The binder covers an exposed β-strand of dihydroneopterin aldolase from Neomegalonema, along with the loop leading into it and parts of the neighbouring helices. Small hydrophobic side chains occupy the middle of this surface, and charged ones surround it.

Target sequence: MTEVQNEYTRILIRDLQISASIGVYHHEKLAFQPILVNIELTLGPDLQARPAVFVPAKMRKQDREYADVVCYASVCEQVERLARDRHTELVETLVEAIAELCLSDGRVEAVRVRVEKTAAVPRARAVGAEILRRRKRV

Starting minibinder: MRELIREEIFEINGKRYRIRILRVDEDLVALIVQDLDDDNRQLLIYWEIEDDDELDEIFEDFKEAVKEFAEAGRLFSGFEEFVERYAERLARR

Folding the sequences together gives this model.
Amino acid sequence: MTEVQNEYTRILIRDLQISASIGVYHHEKLAFQPILVNIELTLGPDLQARPAVFVPAKMRKQDREYADVVCYASVCEQVERLARDRHTELVETLVEAIAELCLSDGRVEAVRVRVEKTAAVPRARAVGAEILRRRKRV
Amino acid sequence: MRELIREEIFEINGKRYRIRILRVDEDLVALIVQDLDDDNRQLLIYWEIEDDDELDEIFEDFKEAVKEFAEAGRLFSGFEEFVERYAERLARR
């Protein structure tokens, strides 16, 4: 019964497109710009005792049975608020803020976050930053 | 799958860096600088190429720019400025 508890669940958010308030230049402070966010969450072993069911927000009528699970739609909504509700100058700062957000949920053991500005440098397809951060244990 | 074309590891001011150029697609490469001493943090530029004759010059120009900004302690805090100046230099070719 408990042998399955040693398996880890990974949750992927790929190519989340956001119109973000980000950048150090004056023109960037005046308008939103496109970014792509990629997040990989690694959930802790104890999640096997609580089903790690990722359901779209539209299945909320059953969400009360999943109150203890990580919902990727909630993560996406919170990331969008981080990127839009205030201006972030450096892409690295946003990457770290998203990682902090994800790790604030105790069920998350590790997070990989990548943020890419896709329109910031015309000659580059994208520029960005990525971090892998793990929860520190006792 | 990304394929490694070149990499180099060097030390600036007591910190270790890895730079890489990876083929992402037939006409697309990734230029990556990674701080080996700080949570595997990395910075990335995705760059379109016209042919493989460009790869060595692109990598050497990237290496020179990374070393300059790392020596000044501005690699991460000045990365966007670095990327824009690097892109402008390549566009003049």

All structures and outcomes here are computed predictions, with nothing measured in a laboratory.

Target residues are always marked as such; all others belong to the 93-residue binder. Its fourth strand pairs with the target strand through backbone hydrogen bonds from Gln42, Leu44 and Tyr46, while its second helix reaches target Tyr25, Lys117, Val121 and Val127. Each step modifies the running best, initially this design.

## Step 1: Positions 44 and 81

Leu44→Ile and Glu81→Lys leave predicted binding about the same, and neither is kept. On the fourth strand, isoleucine preserves the backbone bond to target Gly128 but loses leucine's contact with target Arg114 and Ala129. Position 81, in the second helix, gives up only a glancing touch on target Tyr25.

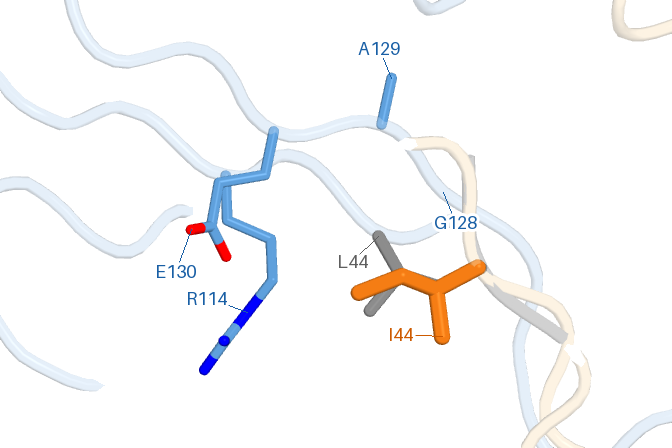
Leu44→Ile, with the old side chain gray, the new one orange, and target Arg114, Gly128, Ala129 and Glu130 blue. Here and below, any dashes link polar atoms that lie close in one sampled model; only those that persist from model to model count as bonds in the text.

## Step 2: Positions 42 and 81

With Gln42→Arg and Glu81→Lys, predicted binding is stronger, and both enter the running best. Arginine retains the backbone bond to target Glu130 and replaces glutamine's side-chain hydrogen bond with a salt bridge, also lying against that glutamate. Lys81 only grazes target Tyr25, so the new charge pair is the likelier explanation, though it is not tested alone.

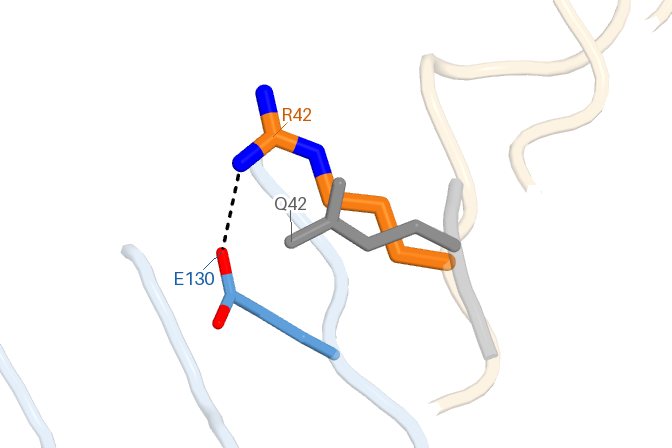
Gln42→Arg beside target Glu130.

## Step 3: Positions 46 and 85

Tyr46→Glu with Arg85→Glu underperforms in silico and is dropped. Tyrosine rests against target Glu116 and hydrogen-bonds to it; glutamate puts a like charge there but gains a salt bridge to target Arg125. Helix position 85 makes no lasting contact in either form, and the cost cannot be assigned to one change.

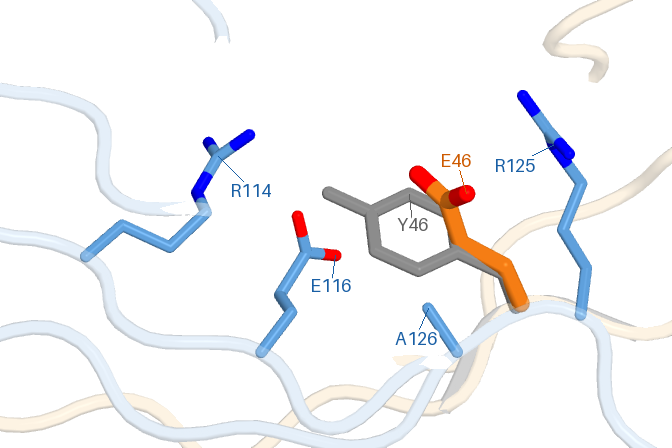
Tyr46→Glu among target Arg114, Glu116, Arg125 and Ala126.

## Step 4: Positions 45, 47 and 76

Ile45→Tyr, Trp47→Ala and Phe76→Ser make predicted binding far weaker and are discarded. In the running best, Ile45 meets target Val127, Trp47 covers target Arg123 and Ala124, and Phe76 brushes target Glu92. The variant cannot be placed reliably on the target. Crowding at 45 or the loss of aromatic bulk might disrupt the interface or the binder's fold.

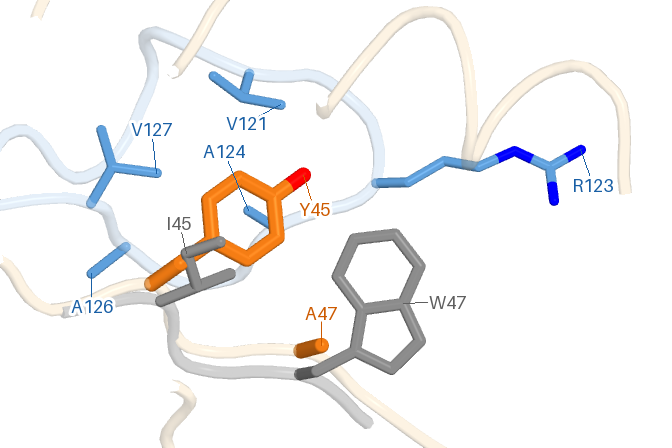
Ile45→Tyr and Trp47→Ala near target Arg123, Ala124 and Val127.

## Step 5: Positions 46 and 48

Tyr46→Glu, now paired with Glu48→Phe, outperforms the running best in silico, and both changes carry forward. Position 48 gives up its salt bridge to target Arg125, and Glu46 forms one instead. At the strand's end, Phe48 lies against target Ala124 and Arg125 and adds a backbone bond to target Arg123.

Compare step 3, where both positions are acidic. Glu46 may be useful when it takes over the charge pairing and leaves 48 to supply a broad nonpolar face.

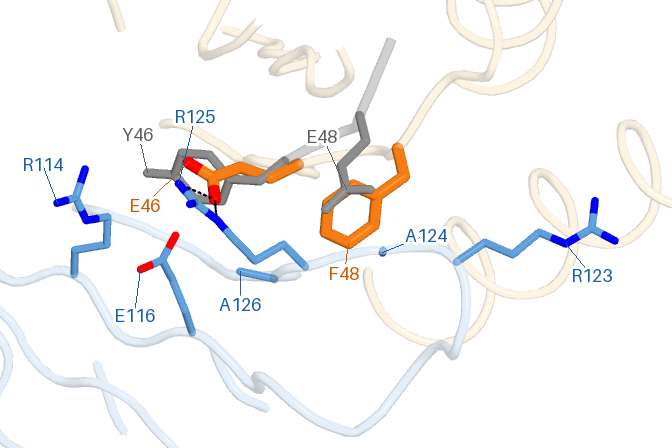
Tyr46→Glu and Glu48→Phe with target Glu116, Arg123, Ala124 and Arg125.

## Step 6: Positions 18, 59 and 91

Arg18→Glu, Phe59→Tyr and Ala91→Glu give stronger predicted binding, and all are kept. They sit in the second strand, first helix and second helix, respectively. None touches the target consistently just before or after the change, so the contacts do not explain the gain.

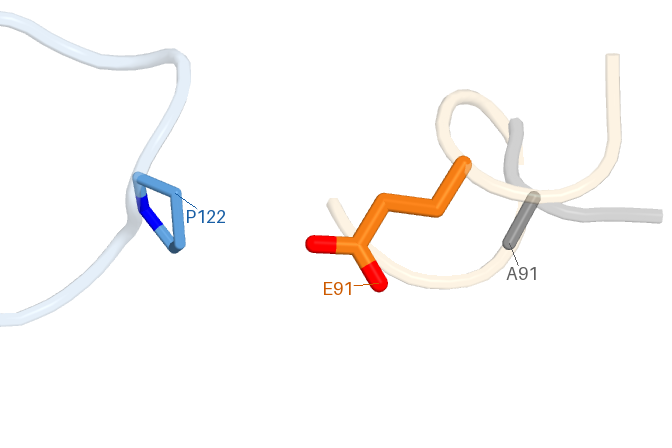
Ala91→Glu shown with target Pro122.

## Step 7: Positions 43, 44, 48 and 91

The combination Leu43→Ala, Leu44→Ala, Phe48→Leu and Glu91→His underperforms severely in silico and is set aside. Both leucines previously touched target Ala129, and Phe48 spanned target Arg123 to Arg125; Glu91 was off the interface. No dependable bound arrangement emerges, perhaps because trimming several strand side chains removes too much hydrophobic support.

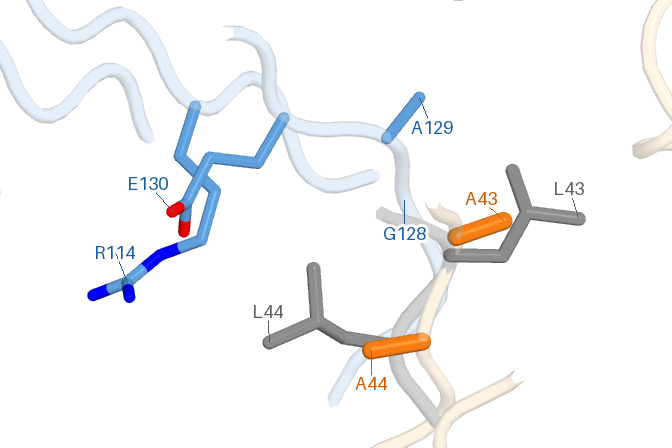
Leu43→Ala and Leu44→Ala with target Arg114, Gly128, Ala129 and Glu130.

## Step 8: Positions 40, 79 and 80

After Asn40→Gln, Phe79→Tyr and Glu80→Arg, predicted binding is weaker, so the running best stands. Loop position 40 still touches target Leu132. Tyr79 stays against target Val91 and Val127 but loses the backbone hydrogen bond to target Glu92. Arg80 trades a salt bridge with target Lys117 for a hydrogen bond to target Tyr25. Either loss along the helix could matter.

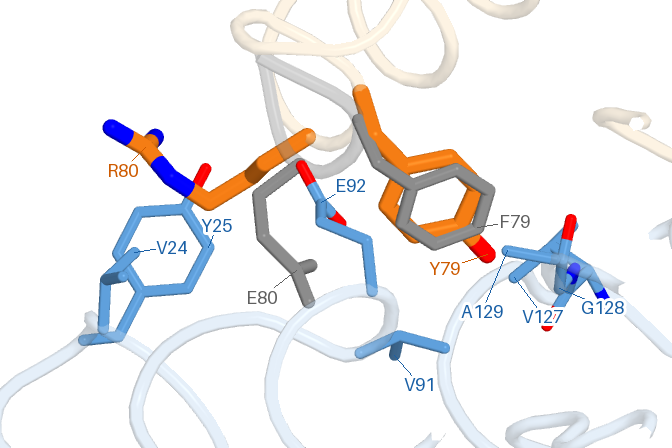
Glu80→Arg and Phe79→Tyr near target Tyr25, Val91, Glu92 and Val127.

## Step 9: Positions 40, 48 and 91

Asn40→Asp, Phe48→Ile and Glu91→Arg together underperform in silico and are not retained. Asp40 gains a salt bridge to target Arg112 and a backbone bond to target Leu132, while 91 stays out of contact. Ile48, however, merely skims target Arg123, losing phenylalanine's packing and backbone bonding. That loss plausibly outweighs the gains in the loop.

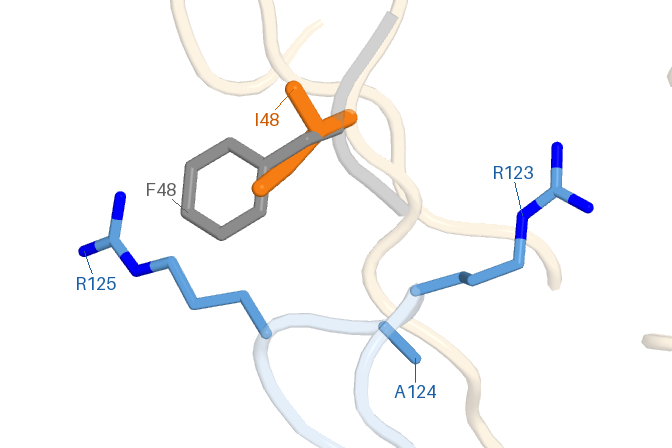
Phe48→Ile beside target Arg123, Ala124 and Arg125.

## Step 10: Positions 45, 49 and 79

Ile45→Trp, Ile49→Gln and Phe79→Ser yield much weaker predicted binding and are rejected. Ile45 and Phe79 had converged on target Val127, with loop residue Ile49 only brushing target Arg123. The variant's placement is too uncertain to read contacts from. As in step 4, a large ring at 45 accompanies the loss of a helix phenylalanine, so overfilling and lost packing cannot be separated.

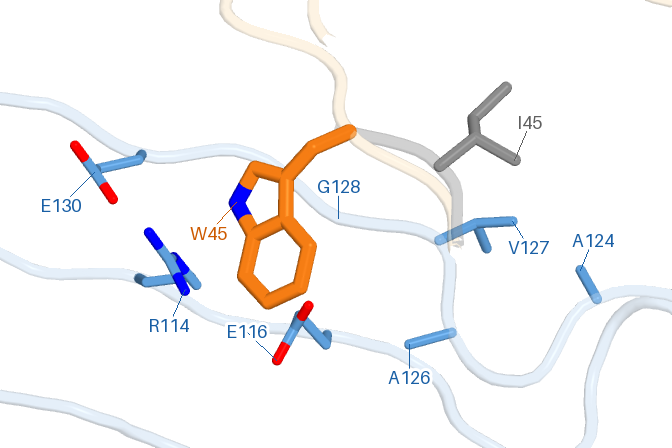
Ile45→Trp, overlaid on the earlier design's pose, with target Ala124, Ala126, Val127 and Gly128.

## Step 11: Positions 30 and 44

With Ala30→Leu and Leu44→Ile, the design underperforms in silico, and neither stays. Leu30, on the third strand, does not engage the target. Ile44 keeps its backbone bond to target Gly128 but shifts its packing from target Ala129 to target Arg114 and Glu130. Since step 1 tolerates isoleucine, added bulk within the binder at 30 is a possible cause.

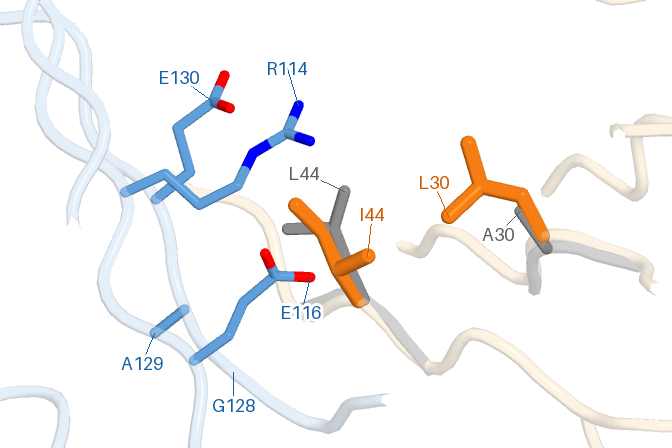
Leu44→Ile and Ala30→Leu with target Arg114, Gly128, Ala129 and Glu130.

## Step 12: Positions 28 and 91

Leu28→Arg plus Glu91→Arg leaves predicted binding far weaker, and both are dropped. From the third strand, Leu28 leans on target Arg125. Arginine keeps that contact but brings positive charges together, a likely penalty. Arg91 remains off the interface, and elsewhere Arg41 loses its salt bridge to target Glu96.

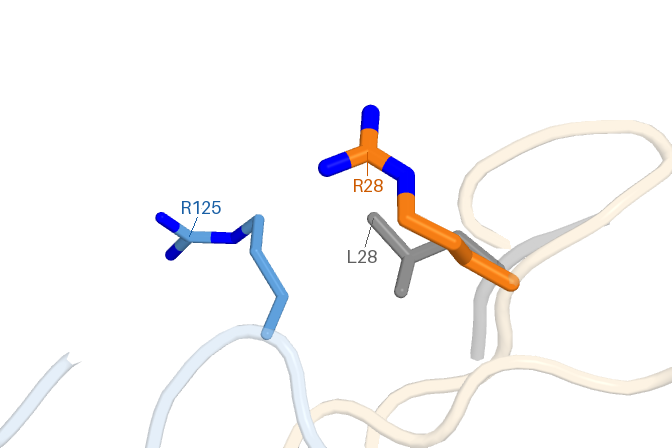
Leu28→Arg next to target Arg125.

## Step 13: Positions 46 and 78

A variant carrying Glu46→Gln and Gly78→Lys underperforms in silico and is not adopted. Glutamine replaces the like-charge approach to target Glu116 with a hydrogen bond but forfeits the salt bridge to target Arg125, suggesting that the bridge matters more here. Lys78 also loses glycine's faint touch on target Glu92, and Phe48 no longer rests on target Arg123.

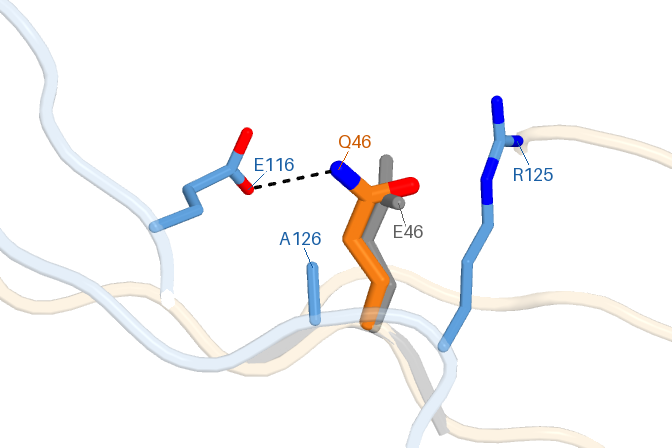
Glu46→Gln with target Glu116, Arg125 and Ala126.

## Step 14: Positions 42 and 50

Following Arg42→His and Glu50→Trp, predicted binding is much weaker; the running best is unchanged. Histidine, shorter and mostly neutral, keeps only the backbone bond to target Glu130, losing the salt bridge and packing. Loop residue Trp50 settles against target Arg123 but removes a negative charge near it. Together with step 2, this suggests that arginine suits position 42.

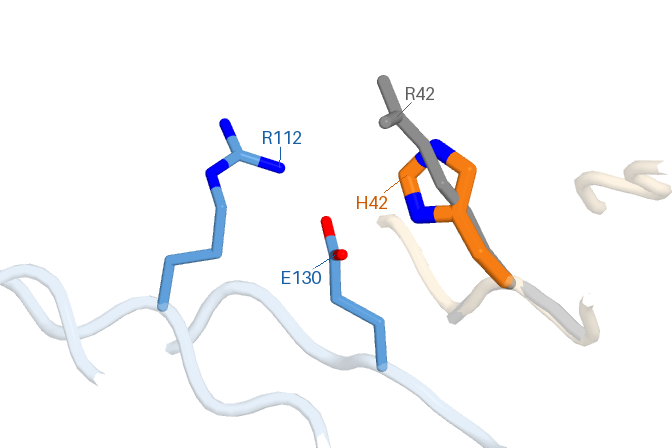
Arg42→His near target Arg112 and Glu130.

## Step 15: Positions 43 and 84

Leu43→Lys and Glu84→Met underperform by a wide margin in silico and are discarded. Lys43 still touches target Ala129, but placing a charge against this nonpolar patch is probably costly. Met84 exchanges a hydrogen bond to target Tyr25 for contact with target Val121, and Phe79 loses its hold on target Val91.

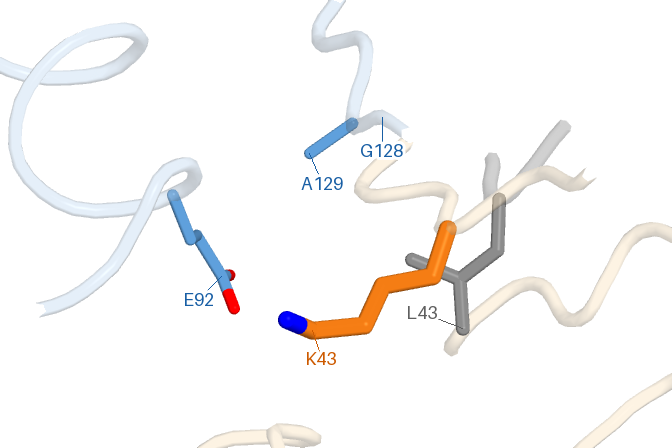
Leu43→Lys with target Glu92, Gly128 and Ala129.

## Step 16: Positions 78, 79, 83 and 84

Gly78→Ala, Phe79→Thr, Val83→Ala and Glu84→Thr, all in the second helix, result in weaker predicted binding and are left behind. Ala78 and Thr79 add hydrogen bonds to target Glu92. However, 79 no longer reaches target Val127, Ala83 offers that valine less surface, and 84 loses its bond to target Tyr25. The new polar contacts may not repay the thinner hydrophobic cover.

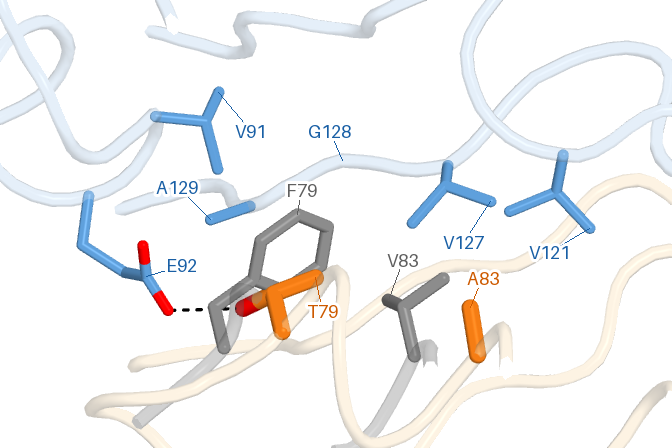
Phe79→Thr and Val83→Ala among target Val91, Glu92, Val121 and Val127.

## Step 17: Positions 48, 80, 83 and 84

With Phe48→Tyr, Glu80→Arg, Val83→Ala and Glu84→Leu, the design greatly underperforms in silico, and none is kept. Tyr48 retains backbone pairing with target Arg123 but no longer lies against it. Position 80 swaps its salt bridge from target Lys117 to target Glu28, Ala83 still meets target Val127, and Leu84 loses the bond to target Tyr25. Arg80 and Ala83 each appear in an earlier setback, which makes them suspects without isolating either.

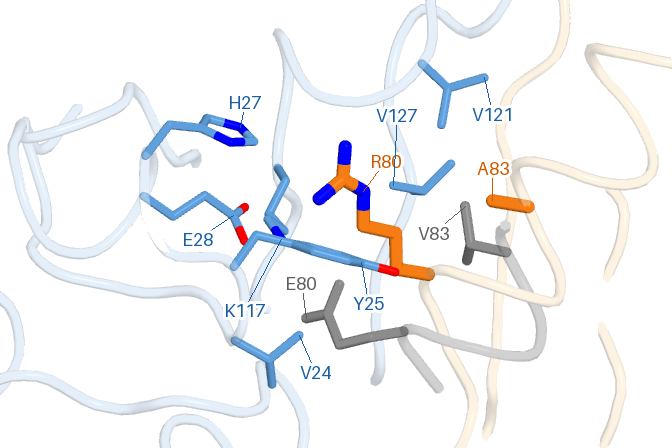
Glu80→Arg and Val83→Ala near target Tyr25, Glu28, Lys117 and Val127.

## Step 18: Positions 46, 50, 69 and 84

Glu46→Asp, Glu50→Asp, Phe69→Leu and Glu84→Val outperform the running best in silico and are all adopted. Asp46 preserves the backbone bonds and the salt bridge to target Arg125, while Asp50 turns a marginal contact with target Arg123 into a salt bridge. Val84 replaces hydrogen bonding to target Tyr25 with nonpolar packing, and Leu69, in the first helix, stays off the interface.

Elsewhere, Ile45 gains contact with target Ala124 and Val83 with target Val121, while Leu43 and Leu44 leave target Ala129. The shorter side chains may fit the target loop more closely, but no single change can claim the gain.

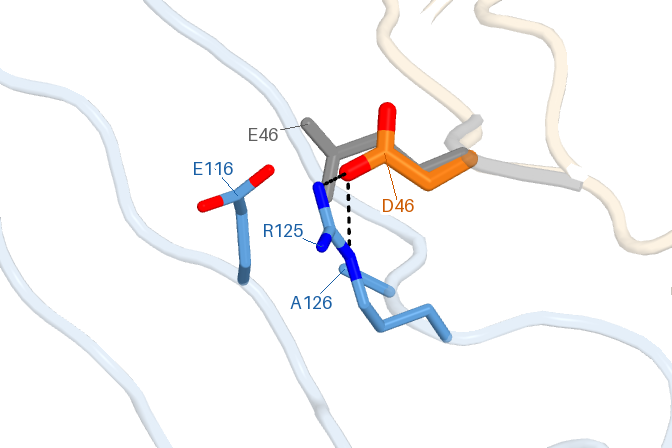
Glu46→Asp beside target Glu116, Arg125 and Ala126.

## What the target favors

The design from step 18 is the overall best, with far stronger predicted binding than the start.

Final sequence: MRELIREEIFEINGKRYEIRILRVDEDLVALIVQDLDDDNRRLLIDWFIDDDDELDEIYEDFKEAVKELAEAGRLFSGFEKFVVRYAERLERR

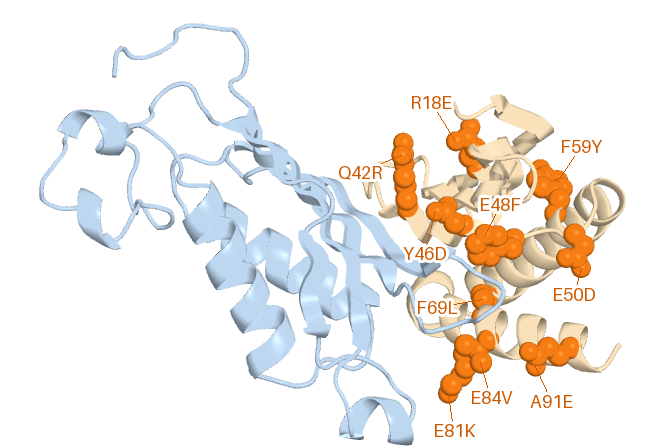
The whole final complex, with the target pale blue, the binder pale orange and side chains that differ from the start as orange spheres.

The predictions favor a binder strand that pairs through positions 42, 44, 46 and 48 with the target backbone from Arg123 to Glu130. Because changes come in groups, individual preferences remain inferences. They point to arginine at 42 facing target Glu130, and an acid at 46 facing target Arg125 when phenylalanine occupies 48. The best model also pairs Arg41 with target Glu96, Asp50 with target Arg123 and Glu80 with target Lys117.

Between these charges, the predictions favor hydrophobic support: leucine at 43, isoleucine at 45, tryptophan at 47, phenylalanines at 76 and 79, and valine at 83, with Val84 fitting against target Tyr25. They disfavor designs that put positive charge at 28, 43 or 80, place a large ring at 45, or strip hydrophobic bulk from the strand and helix, even where new hydrogen bonds appear in exchange.